# Antibody variants against ribosomal protein bL28

The binder covers a patch of helices and adjoining loops on large ribosomal subunit protein bL28, where nonpolar side chains and glycines lie among charged residues. It is an antibody Fv, made of a heavy and a light variable domain.

Target sequence: MSRVCEITGKSPMTGNNVSHSQRHTKRRFLPNLQEKSMFSETLNRMVSLRLSTNAMRTIDKFGGFDAFMLNVKNRNTETFSTAAKRLRKLVIKKSSEEN

Starting Fv: VH: QVQLQQSGPRLVRPSQTLSLTCAISGDSITSRFVFWSWIRQSPSRGLEWLGRTKVPGRRSDDYAVSVKSRITVNPDTSRNQFTLQLNSVTPEDTALYYCARSQVTISLNPFVLEYWGQGTLVTVSS VL: QSALTQPASVSGSPGQSITISCTGTSSGGIRLDFLSWYQQHPDKAPKVLLYEVSKRPSGVSSRFSGSKSGNTASLTISGLQAEDQADYHCSSVDSDYLIVFGGGTKLTVL

Here is the predicted structure of the unmutated complex.
């Protein structure tokens, strides 16, 4: 199983490595993947996803895990892992029931 | 009701630091799902969002690229207020400055500025 | 130059419908799904009219509607009234989710 960011779908070595003529044009791509535990108040539990630095910053810009899952647009969830998609459905469903 | 009351000097000399305060009533600056922003308005540039802070997880403060090297937004939890500091001002920083609040709810996203202060006209001149 | 472009002014007569456009530049990375519209009367702070393109906050008249197509969002005001004379600002976020504003549109009611 390849290690990828569960929000962006990107791996640490995503880049062009296919030919000798393109090695010197290889883009250095160093997404740091970390297992990030976050508390979901909506689900009342800790949730954990493997995330790149960029994904963690994006979640913070939305105001946290629950806010991110509620406000990210459907077309931007295509890169989510199966676990991330499942967590999003749970957050949306639970938020609707509490209202 | 949420209300934002601004205060601060109206004249600042070039190269000095512009400092403005936004006092909050009807809400807490420490609210988990709330962001506190500064915006300015001038005839030449219209509305410009400058930056914001969020007390829980504050290390995620965001600033507009145009002012990022000169700006700081500081919460003051003991006084339930937040401040704008803009260093090394020039006459181009002359503007009407607003503070604003955004909130994340089931229906609102954090990029909607729903409550605004009354505005403070700051002139930068020698 | 703003990454969101609005016409400087528009005008209409009472009872007409008018439309104000807001276009993201191709290089600006604007996320139109988060597009908001603000109304600003003289000497007053802006007030949100619409968010997420077409959603209307409680208390905002149904005469205000929004849409988007391609890189352009539109605010439509139907049944134009004298009190609609104001400045209108669009706002969204760039690719880094930083808030940006359009240059503003002055609406004159003839």
């Amino acid at each position: 199983m390849s290690r990828v960011c569960e929000i962006t779908g990107k791996s640490p070595m995503t880049g062009n490595n296919v030919s000798h003529s393109q090695r010197h044009t290889k883009r250095r791509f160093l997404p740091n993947l970390q297992e990030k535990s976050m508390f979901s108040e909506t689900l009342n539990r800790m949730v954990s996803l493997r995330l790149s630095t960029n994904a963690m910053r994006t979640i913070d810009k939305f105001g946290g895990f629950d806010a991110f899952m509620l406000n990210v647009k459907n077309r931007n969830t295509e890169t989510f892992s199966t676990a991330a998609k499942r967590l999003r459905k749970l957050v949306i469903k639970k938020s609707s029931e509490e209202n | 009701q949420v209300q934002l009351q601004q205060s601060g000097p109206r004249l600042v000399r070039p190269s000095q630091t512009l400092s403005l305060t936004c006092a909050i009533s009807g809400d807490s600056i420490t609210s988990r799902f709330v962001f506190w922003s500064w915006i300015r308005q001038s005839p030449s540039r219209g509305l410009e969002w400058l930056g914001r802070t969020k007390v829980p997880g504050r290390r995620s403060d965001d600033y507009a690229v145009s002012v990022k090297s000169r700006i700081t937004v500081n919460p003051d939890t003991s006084r339930n207020q937040f401040t704008l500091q803009l260093n090394s001002v020039t006459p181009e920083d002359t503007a009407l400055y607003y503070c604003a609040r955004s909130q994340v709810t089931i229906s609102l996203n954090p990029f909607v500025l729903e409550y605004w202060g009354q505005g403070t006209l700051v002139t930068v001149s020698s | 130059q703003s990454a969101l472009t609005q016409p400087a002014s528009v005008s209409g007569s009472p009872g007409q419908s008018i439309t104000i456009s807001c276009t993201g530049t191709s290089s600006g990375g604007i996320r139109l799904d988060f597009l908001s519209w603000y109304q600003q009367h003289p000497d007053k702070a802006p007030k949100v009219l619409l968010y997420e393109v077409s959603k209307r906050p409680s208390g905002v008249s149904s005469r205000f509607s929004g849409s988007k197509s391609g890189n352009t969002a539109s605010l439509t005001i139907s049944g134009l009234q004298a009190e609609d004379q104001a400045d209108y600002h669009c706002s969204s976020v760039d690719s880094d989710y930083l808030i940006v504003f359009g240059g503003g549109t002055k609406l004159t009611v003839l």

Every structure and binding outcome here comes from computation, with no experiment behind it. Binder residues are marked heavy or light, and numbering runs sequentially along each chain rather than by an antibody scheme. Each variant is built from and compared with the reference, the best design up to that point.

1. Would the heavy Leu108→Met variant bind the target more weakly than the reference, or more strongly? Probably neither; the two are predicted to be roughly equal. In CDR-H3, leucine and methionine alike only graze target Asn71, so trading one nonpolar side chain for another seems to matter little. The starting design remains the reference.

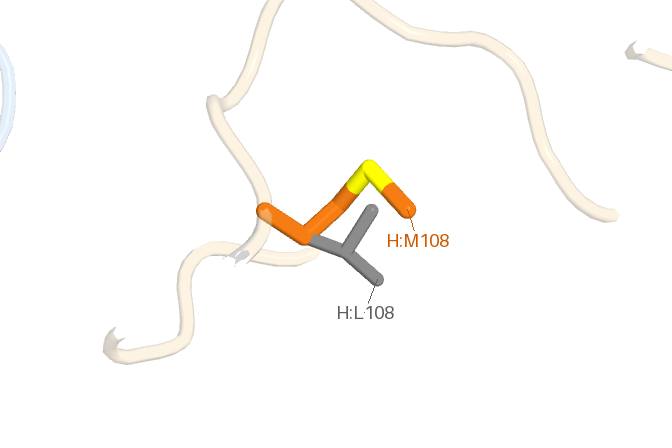
Heavy Leu108→Met, with the old side chain gray and the new one orange; target residues, blue in these close-ups, are too distant to appear here. Dashes in these pictures mark polar contacts in a single prediction; the description keeps to bonds found in a majority of the models.

2. Say whether heavy Pro110→Ser with light Asp96→Gly raises binding. It doesn't; predicted binding is flat. The Fv adopts a different pose: heavy Pro110 in CDR-H3 rests on target Phe62, whereas the serine meets target Glu41 and hydrogen-bonds to it. In CDR-L3, the backbone hydrogen bond between light Asp96 and target Lys61 goes, and the glycine just brushes target Asn44. Gains and losses may cancel, and neither swap is kept.

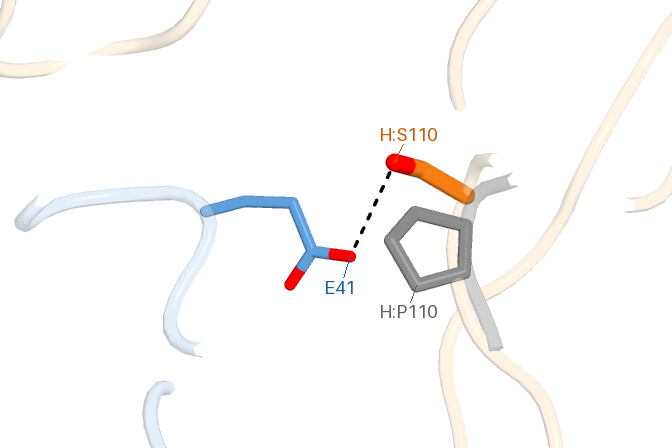
Heavy Pro110→Ser beside target Glu41, with the old binder laid onto the new pose.

3. Do heavy Lys54→Leu and heavy Ser107→Glu leave the target bound more firmly than the reference does? Yes, more firmly, by prediction. Heavy position 54 in CDR-H2 lies against target Gly63 before and after, while heavy position 107 in CDR-H3 has no lasting target contact in either form. Leucine may cover the glycine without the cost of burying a charge, but the swaps come together and neither can take the credit. Both enter the reference.

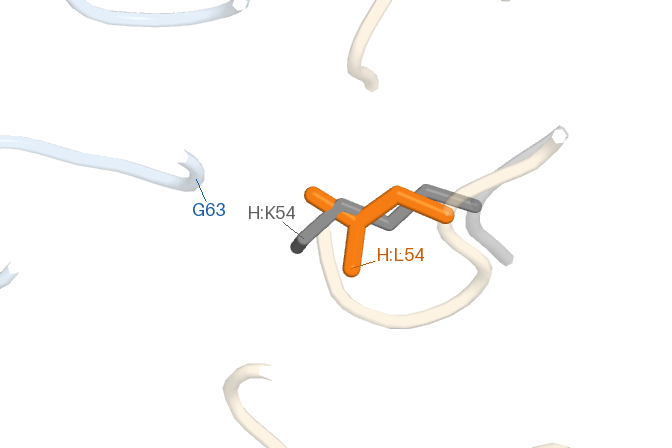
Heavy Lys54→Leu beside target Gly63.

4. Could heavy Phe111→Ile with light Phe34→Tyr weaken the interaction? Yes, it is expected to weaken it greatly. In the reference, heavy Phe111 in CDR-H3 and light Phe34 in CDR-L1 both press on target Phe62. The variant has no reliable modelled placement, so its contacts are unknown. Removing one aromatic ring and adding a hydroxyl to the other plausibly spoils a close nonpolar fit. The reference stands.

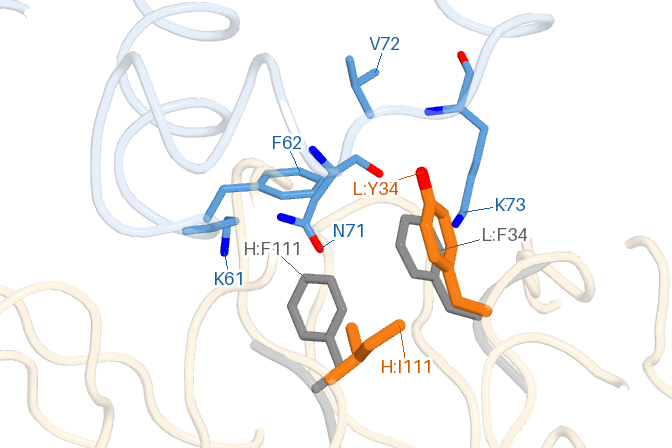
Light Phe34→Tyr and heavy Phe111→Ile, overlaid on the reference pose near target Lys61, Phe62 and Lys73.

5. Would heavy Val104→Leu with light Glu52→Trp make binding weaker or stronger? Much weaker, the prediction says. Heavy Val104 in CDR-H3 sits against target Ala67, and light Glu52 in CDR-L2 forms a salt bridge with target Lys73. No dependable pose emerges after the swaps. Tryptophan cannot supply that charge pair, and leucine may crowd the alanine, so either could be responsible. Both are dropped.

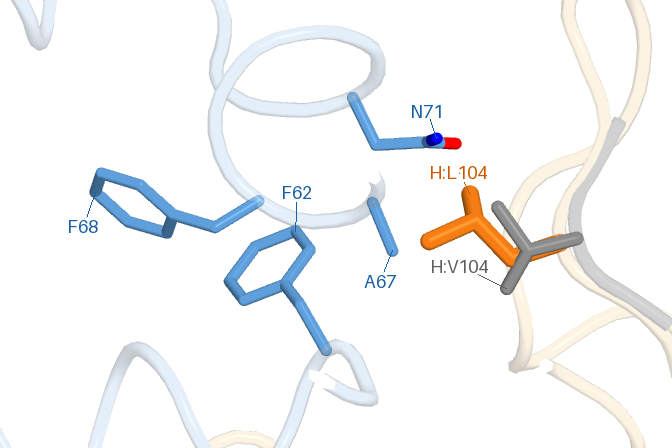
Heavy Val104→Leu, overlaid on the reference pose near target Phe62, Ala67, Phe68 and Asn71.

6. Say whether heavy Arg52→His raises binding. It doesn't; it lowers predicted binding sharply. This CDR-H2 arginine donates a hydrogen bond to the backbone of target Lys61. Histidine is probably too short to reach the same spot, although the variant's position on the target is too uncertain to show it. The arginine stays.

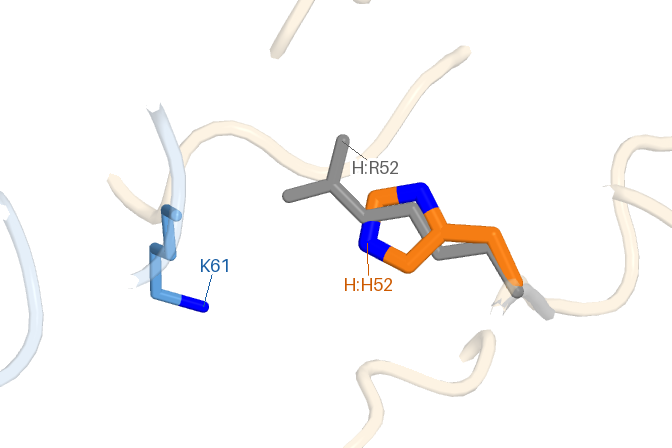
Heavy Arg52→His, overlaid on the reference pose beside target Lys61.

7. Does heavy Val104→Tyr leave the target more firmly bound? No, far less firmly, as computed. Valine fits against the small target Ala67, while the tyrosine variant finds no convincing pose. A large ring probably lacks room here, a reading that also fits the leucine in variant 5. The reference is unchanged.

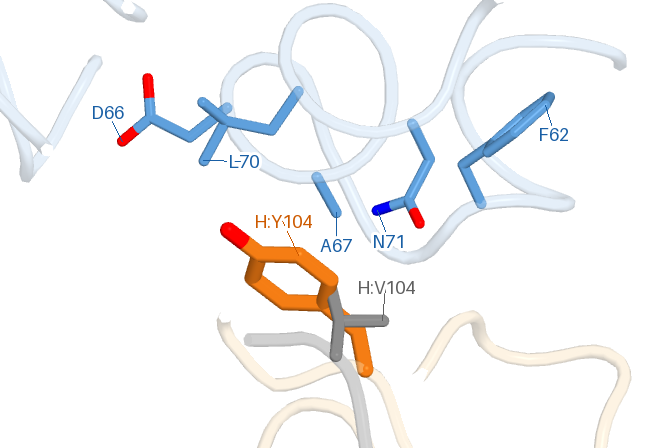
Heavy Val104→Tyr among target Phe62, Asp66, Ala67, Leu70 and Asn71.

8. Could heavy Arg32→Lys with light Tyr97→Arg weaken the interaction? Yes, a large loss is predicted. Heavy Arg32 in CDR-H1 forms a salt bridge with target Glu41, and light Tyr97 in CDR-L3 lies across target Thr58, Lys61 and Phe62. The variant cannot be placed with confidence. Lysine keeps the charge with less reach, while the new arginine would replace an aromatic ring with a positive charge near target Lys61. Either might hurt, and neither is kept.

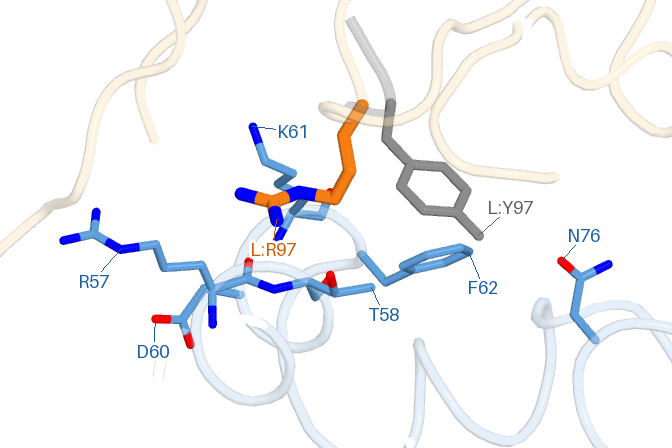
Light Tyr97→Arg, overlaid on the reference pose near target Thr58, Asp60, Lys61 and Phe62.

9. Would the heavy Arg32→His variant bind more weakly than the reference, or more strongly? Far more weakly, by prediction. Arginine both leans on target Glu41 and pairs with its charge. Histidine, shorter and mostly neutral, is unlikely to do that job, and the model settles on no clear complex. The swap is set aside.

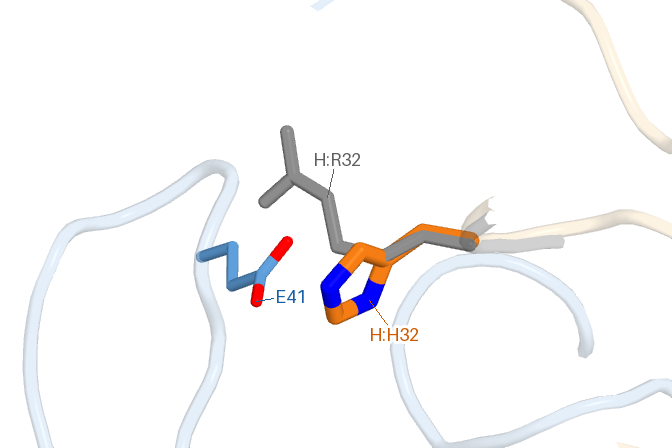
Heavy Arg32→His, overlaid on the reference pose beside target Glu41.

10. Say whether heavy Pro56→Ser raises binding. It does, in the prediction. Neither residue holds a contact with the target, but nearby in CDR-H2, heavy Arg58 gains a salt bridge with target Asp60, while heavy Asp62 in the framework loses one with target Lys61. Removing the rigid proline may let the loop settle differently, which would make the benefit indirect. The serine joins the reference.

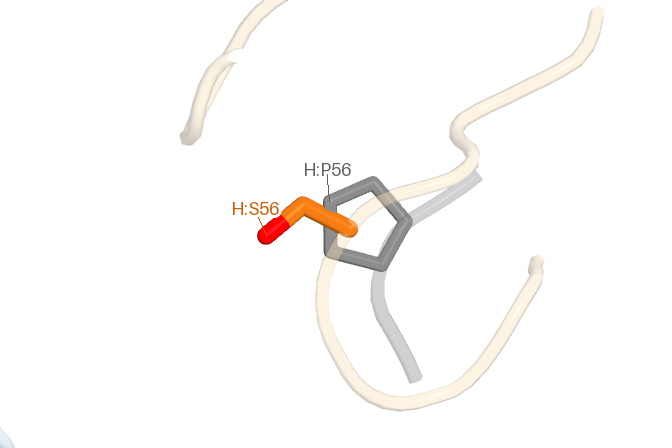
Heavy Pro56→Ser, with no target residue near enough to draw.

11. Does heavy Ile106→His leave the target more firmly bound? No, about as firmly, as modelled. The CDR-H3 isoleucine skims target Asn99, and histidine rests against it more fully. That contact lies outside the main patch and apparently adds little, so the reference keeps isoleucine.

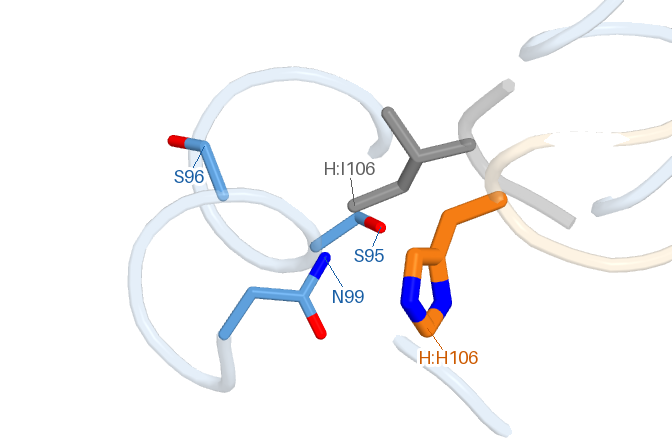
Heavy Ile106→His near target Ser95, Ser96 and Asn99.

12. Could heavy Ile106→Asn with heavy Asn109→Leu weaken the interaction? Yes, it is predicted to weaken it severely. In the reference these CDR-H3 residues make only glancing contact, with target Asn99 and Asn71 respectively, and the variant yields no trustworthy pose. Such faint contacts don't explain the loss; a change in loop shape is one possibility. Neither swap goes forward.

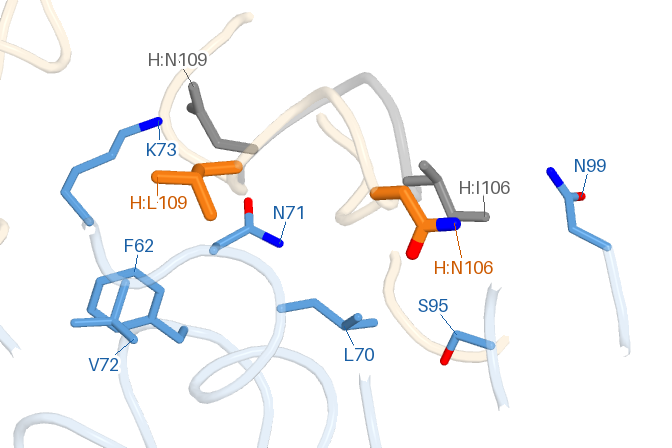
Heavy Ile106→Asn and Asn109→Leu, overlaid on the reference pose near target Leu70, Asn71 and Asn99.

13. Would heavy Arg32→Tyr make binding weaker or stronger? Much weaker, according to the computation. Tyrosine offers bulk for packing but no positive charge to pair with target Glu41, and the variant's placement is unresolved. Together with the histidine result, this suggests that the site needs arginine's charge and reach. The reference stands.

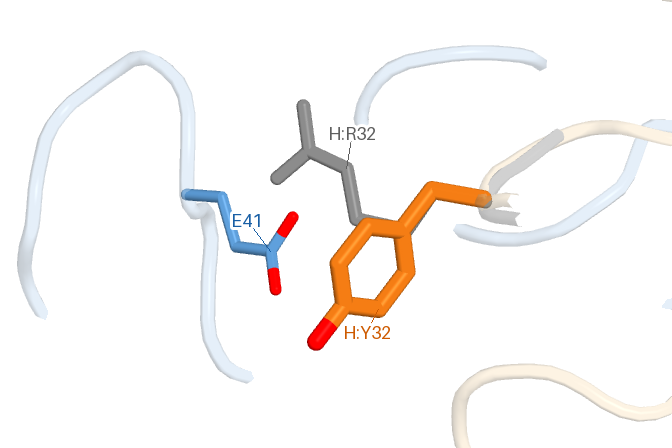
Heavy Arg32→Tyr, overlaid on the reference pose beside target Glu41.

14. Say whether heavy Arg32→Tyr with heavy Leu54→Tyr raises binding. It doesn't; predicted binding falls steeply. The swaps remove the arginine paired with target Glu41 and enlarge the side chain over target Gly63, leaving no reliable pose. The first swap causes a large loss alone, so all that can be said of the second is that it brings no rescue. Both are discarded.

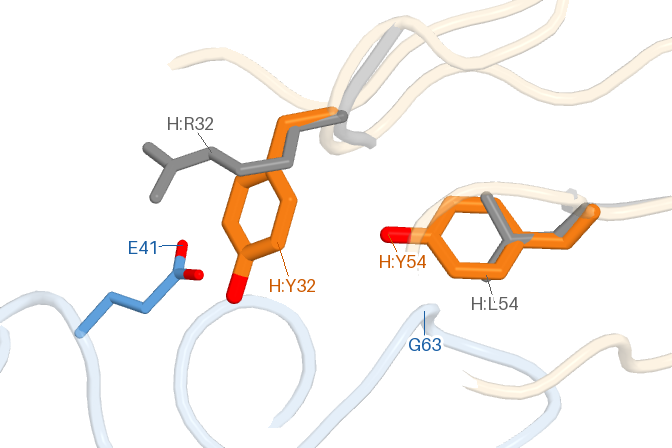
Heavy Arg32→Tyr and Leu54→Tyr, overlaid on the reference pose near target Glu41 and Gly63.

15. Do heavy Val104→Thr and light Leu98→Asp leave the target more firmly bound? Yes, a firmer hold is predicted. Threonine, close to valine in size, keeps the contact with target Ala67 and adds a hydrogen bond to the backbone of target Phe62. In CDR-L3, leucine hardly reaches target Lys61, whereas aspartate forms a salt bridge with it. Heavy Arg32 loses its packing against target Glu41. Both new polar contacts plausibly help, in unknown shares, and both swaps are carried forward.

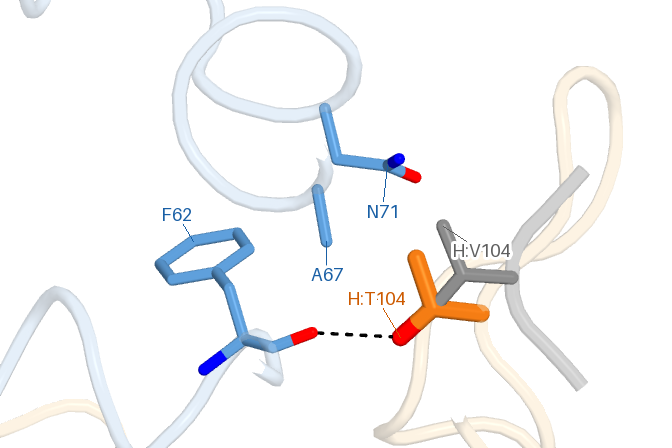
Heavy Val104→Thr near target Phe62, Ala67 and Asn71.

16. Could light Asp96→Glu weaken the interaction? Unlikely; it is expected to stay similar. Either residue makes a backbone hydrogen bond with target Lys61. The charge is the same and the extra length seems to find no use, so the reference retains aspartate.

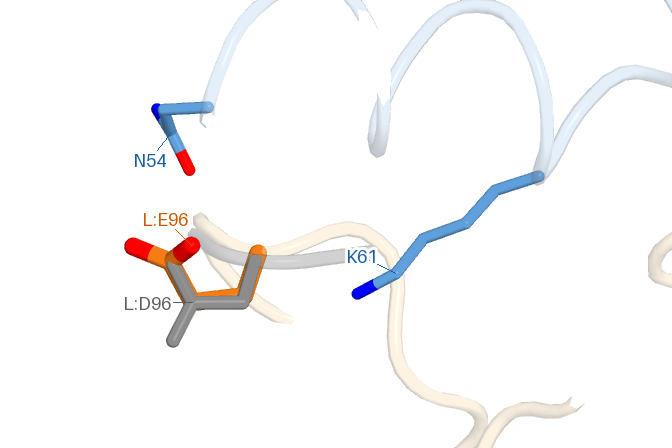
Light Asp96→Glu near target Asn54 and Lys61.

17. Would the heavy Ser60→Leu variant bind more weakly than the reference, or more strongly? More strongly, by prediction. The CDR-H2 serine scarcely meets target Asp60, while leucine lies against both target Asp60 and Gly63. Elsewhere, heavy Arg32 gains a hydrogen bond to target Thr42 and a salt bridge with target Asp66, which heavy Phe33 now touches too. Packing is lost between heavy Phe35 and target Lys61, and from light Asp33 and Phe34 to target Lys73. Leucine may fill a gap and shift how the Fv sits. This variant becomes the reference.

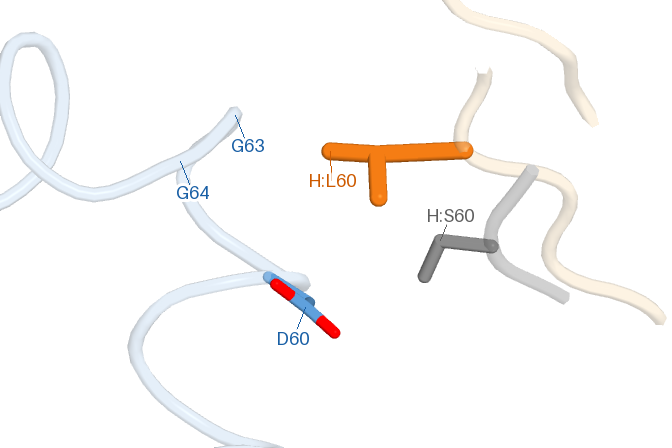
Heavy Ser60→Leu near target Asp60, Gly63 and Gly64.

18. Say whether heavy Phe33→Ile with heavy Phe35→Tyr raises binding. It doesn't; it lowers computed binding greatly. In CDR-H1, heavy Phe33 covers target Asp66, Ala67 and Leu70, but isoleucine merely brushes target Gly63. Heavy Tyr35 still lies on target Phe62 and Gly63, and adds hydrogen bonds to the target backbone from Lys61 to Gly63. Meanwhile heavy Arg32 loses its links to target Thr42 and Asp66, and heavy Thr104 leaves target Asn71. The new hydrogen bonds apparently cannot repay these losses, and neither swap is kept.

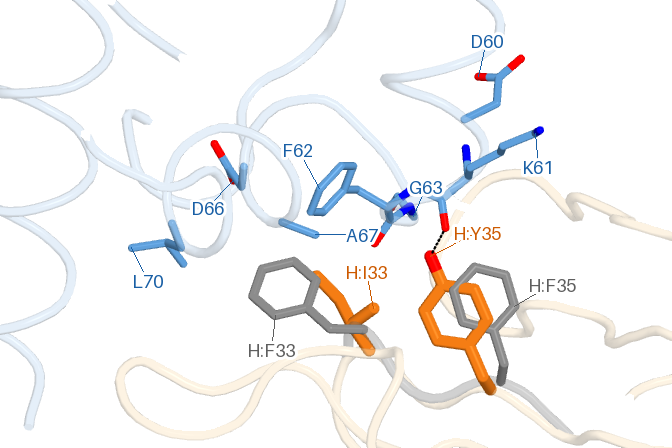
Heavy Phe33→Ile and Phe35→Tyr near target Lys61, Phe62, Gly63, Asp66, Ala67 and Leu70.

The best design overall is variant 17, which has a confidently modelled interface and is predicted to bind far better than the start. It carries heavy Lys54→Leu, Pro56→Ser, Ser60→Leu, Val104→Thr and Ser107→Glu, along with light Leu98→Asp.

Its sequence: VH: QVQLQQSGPRLVRPSQTLSLTCAISGDSITSRFVFWSWIRQSPSRGLEWLGRTLVSGRRLDDYAVSVKSRITVNPDTSRNQFTLQLNSVTPEDTALYYCARSQTTIELNPFVLEYWGQGTLVTVSS VL: QSALTQPASVSGSPGQSITISCTGTSSGGIRLDFLSWYQQHPDKAPKVLLYEVSKRPSGVSSRFSGSKSGNTASLTISGLQAEDQADYHCSSVDSDYDIVFGGGTKLTVL

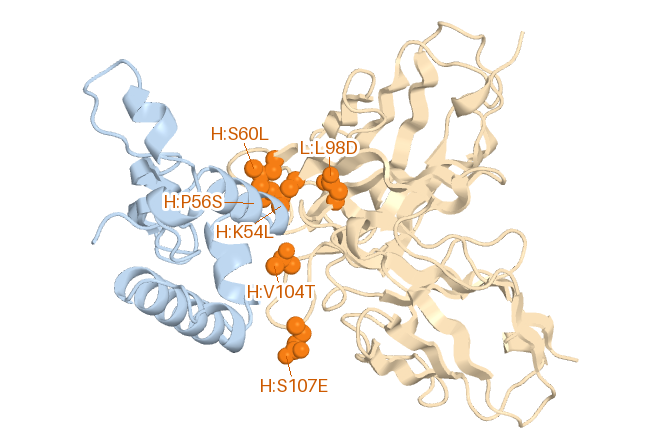
The whole final complex, with the target pale blue, the binder pale orange and the side chains that differ from the start as orange spheres.

Against this target, the predictions favor an aromatic core. Heavy Phe35 and Phe111 and light Phe34 and Tyr97 gather around target Phe62, joined by heavy Pro110, while heavy Phe33 covers the helix at target Ala67 and Leu70. Leucines at heavy positions 54 and 60 suit the surface at target Gly63. Heavy position 104 appears to need a small branched side chain, and threonine there can also bond to the target backbone, as the long heavy Arg52 does.

Around that core, the predictions favor complementary charges: heavy Arg32 for target Glu41 and Asp66, heavy Arg58 for target Asp60, light Asp98 and heavy Asp62 for target Lys61, light Glu52 for target Lys73, and light Asp33 for target Arg75. They also prefer serine to proline at heavy position 56, away from direct contact.

Conservative swaps at heavy position 108 and light position 96 change little. The predictions argue against replacing heavy Arg32 or Arg52 and against adding bulk at heavy position 104. On the less direct evidence of paired swaps, they also discourage disturbing the aromatic core or changing heavy Ile106 and Asn109 together.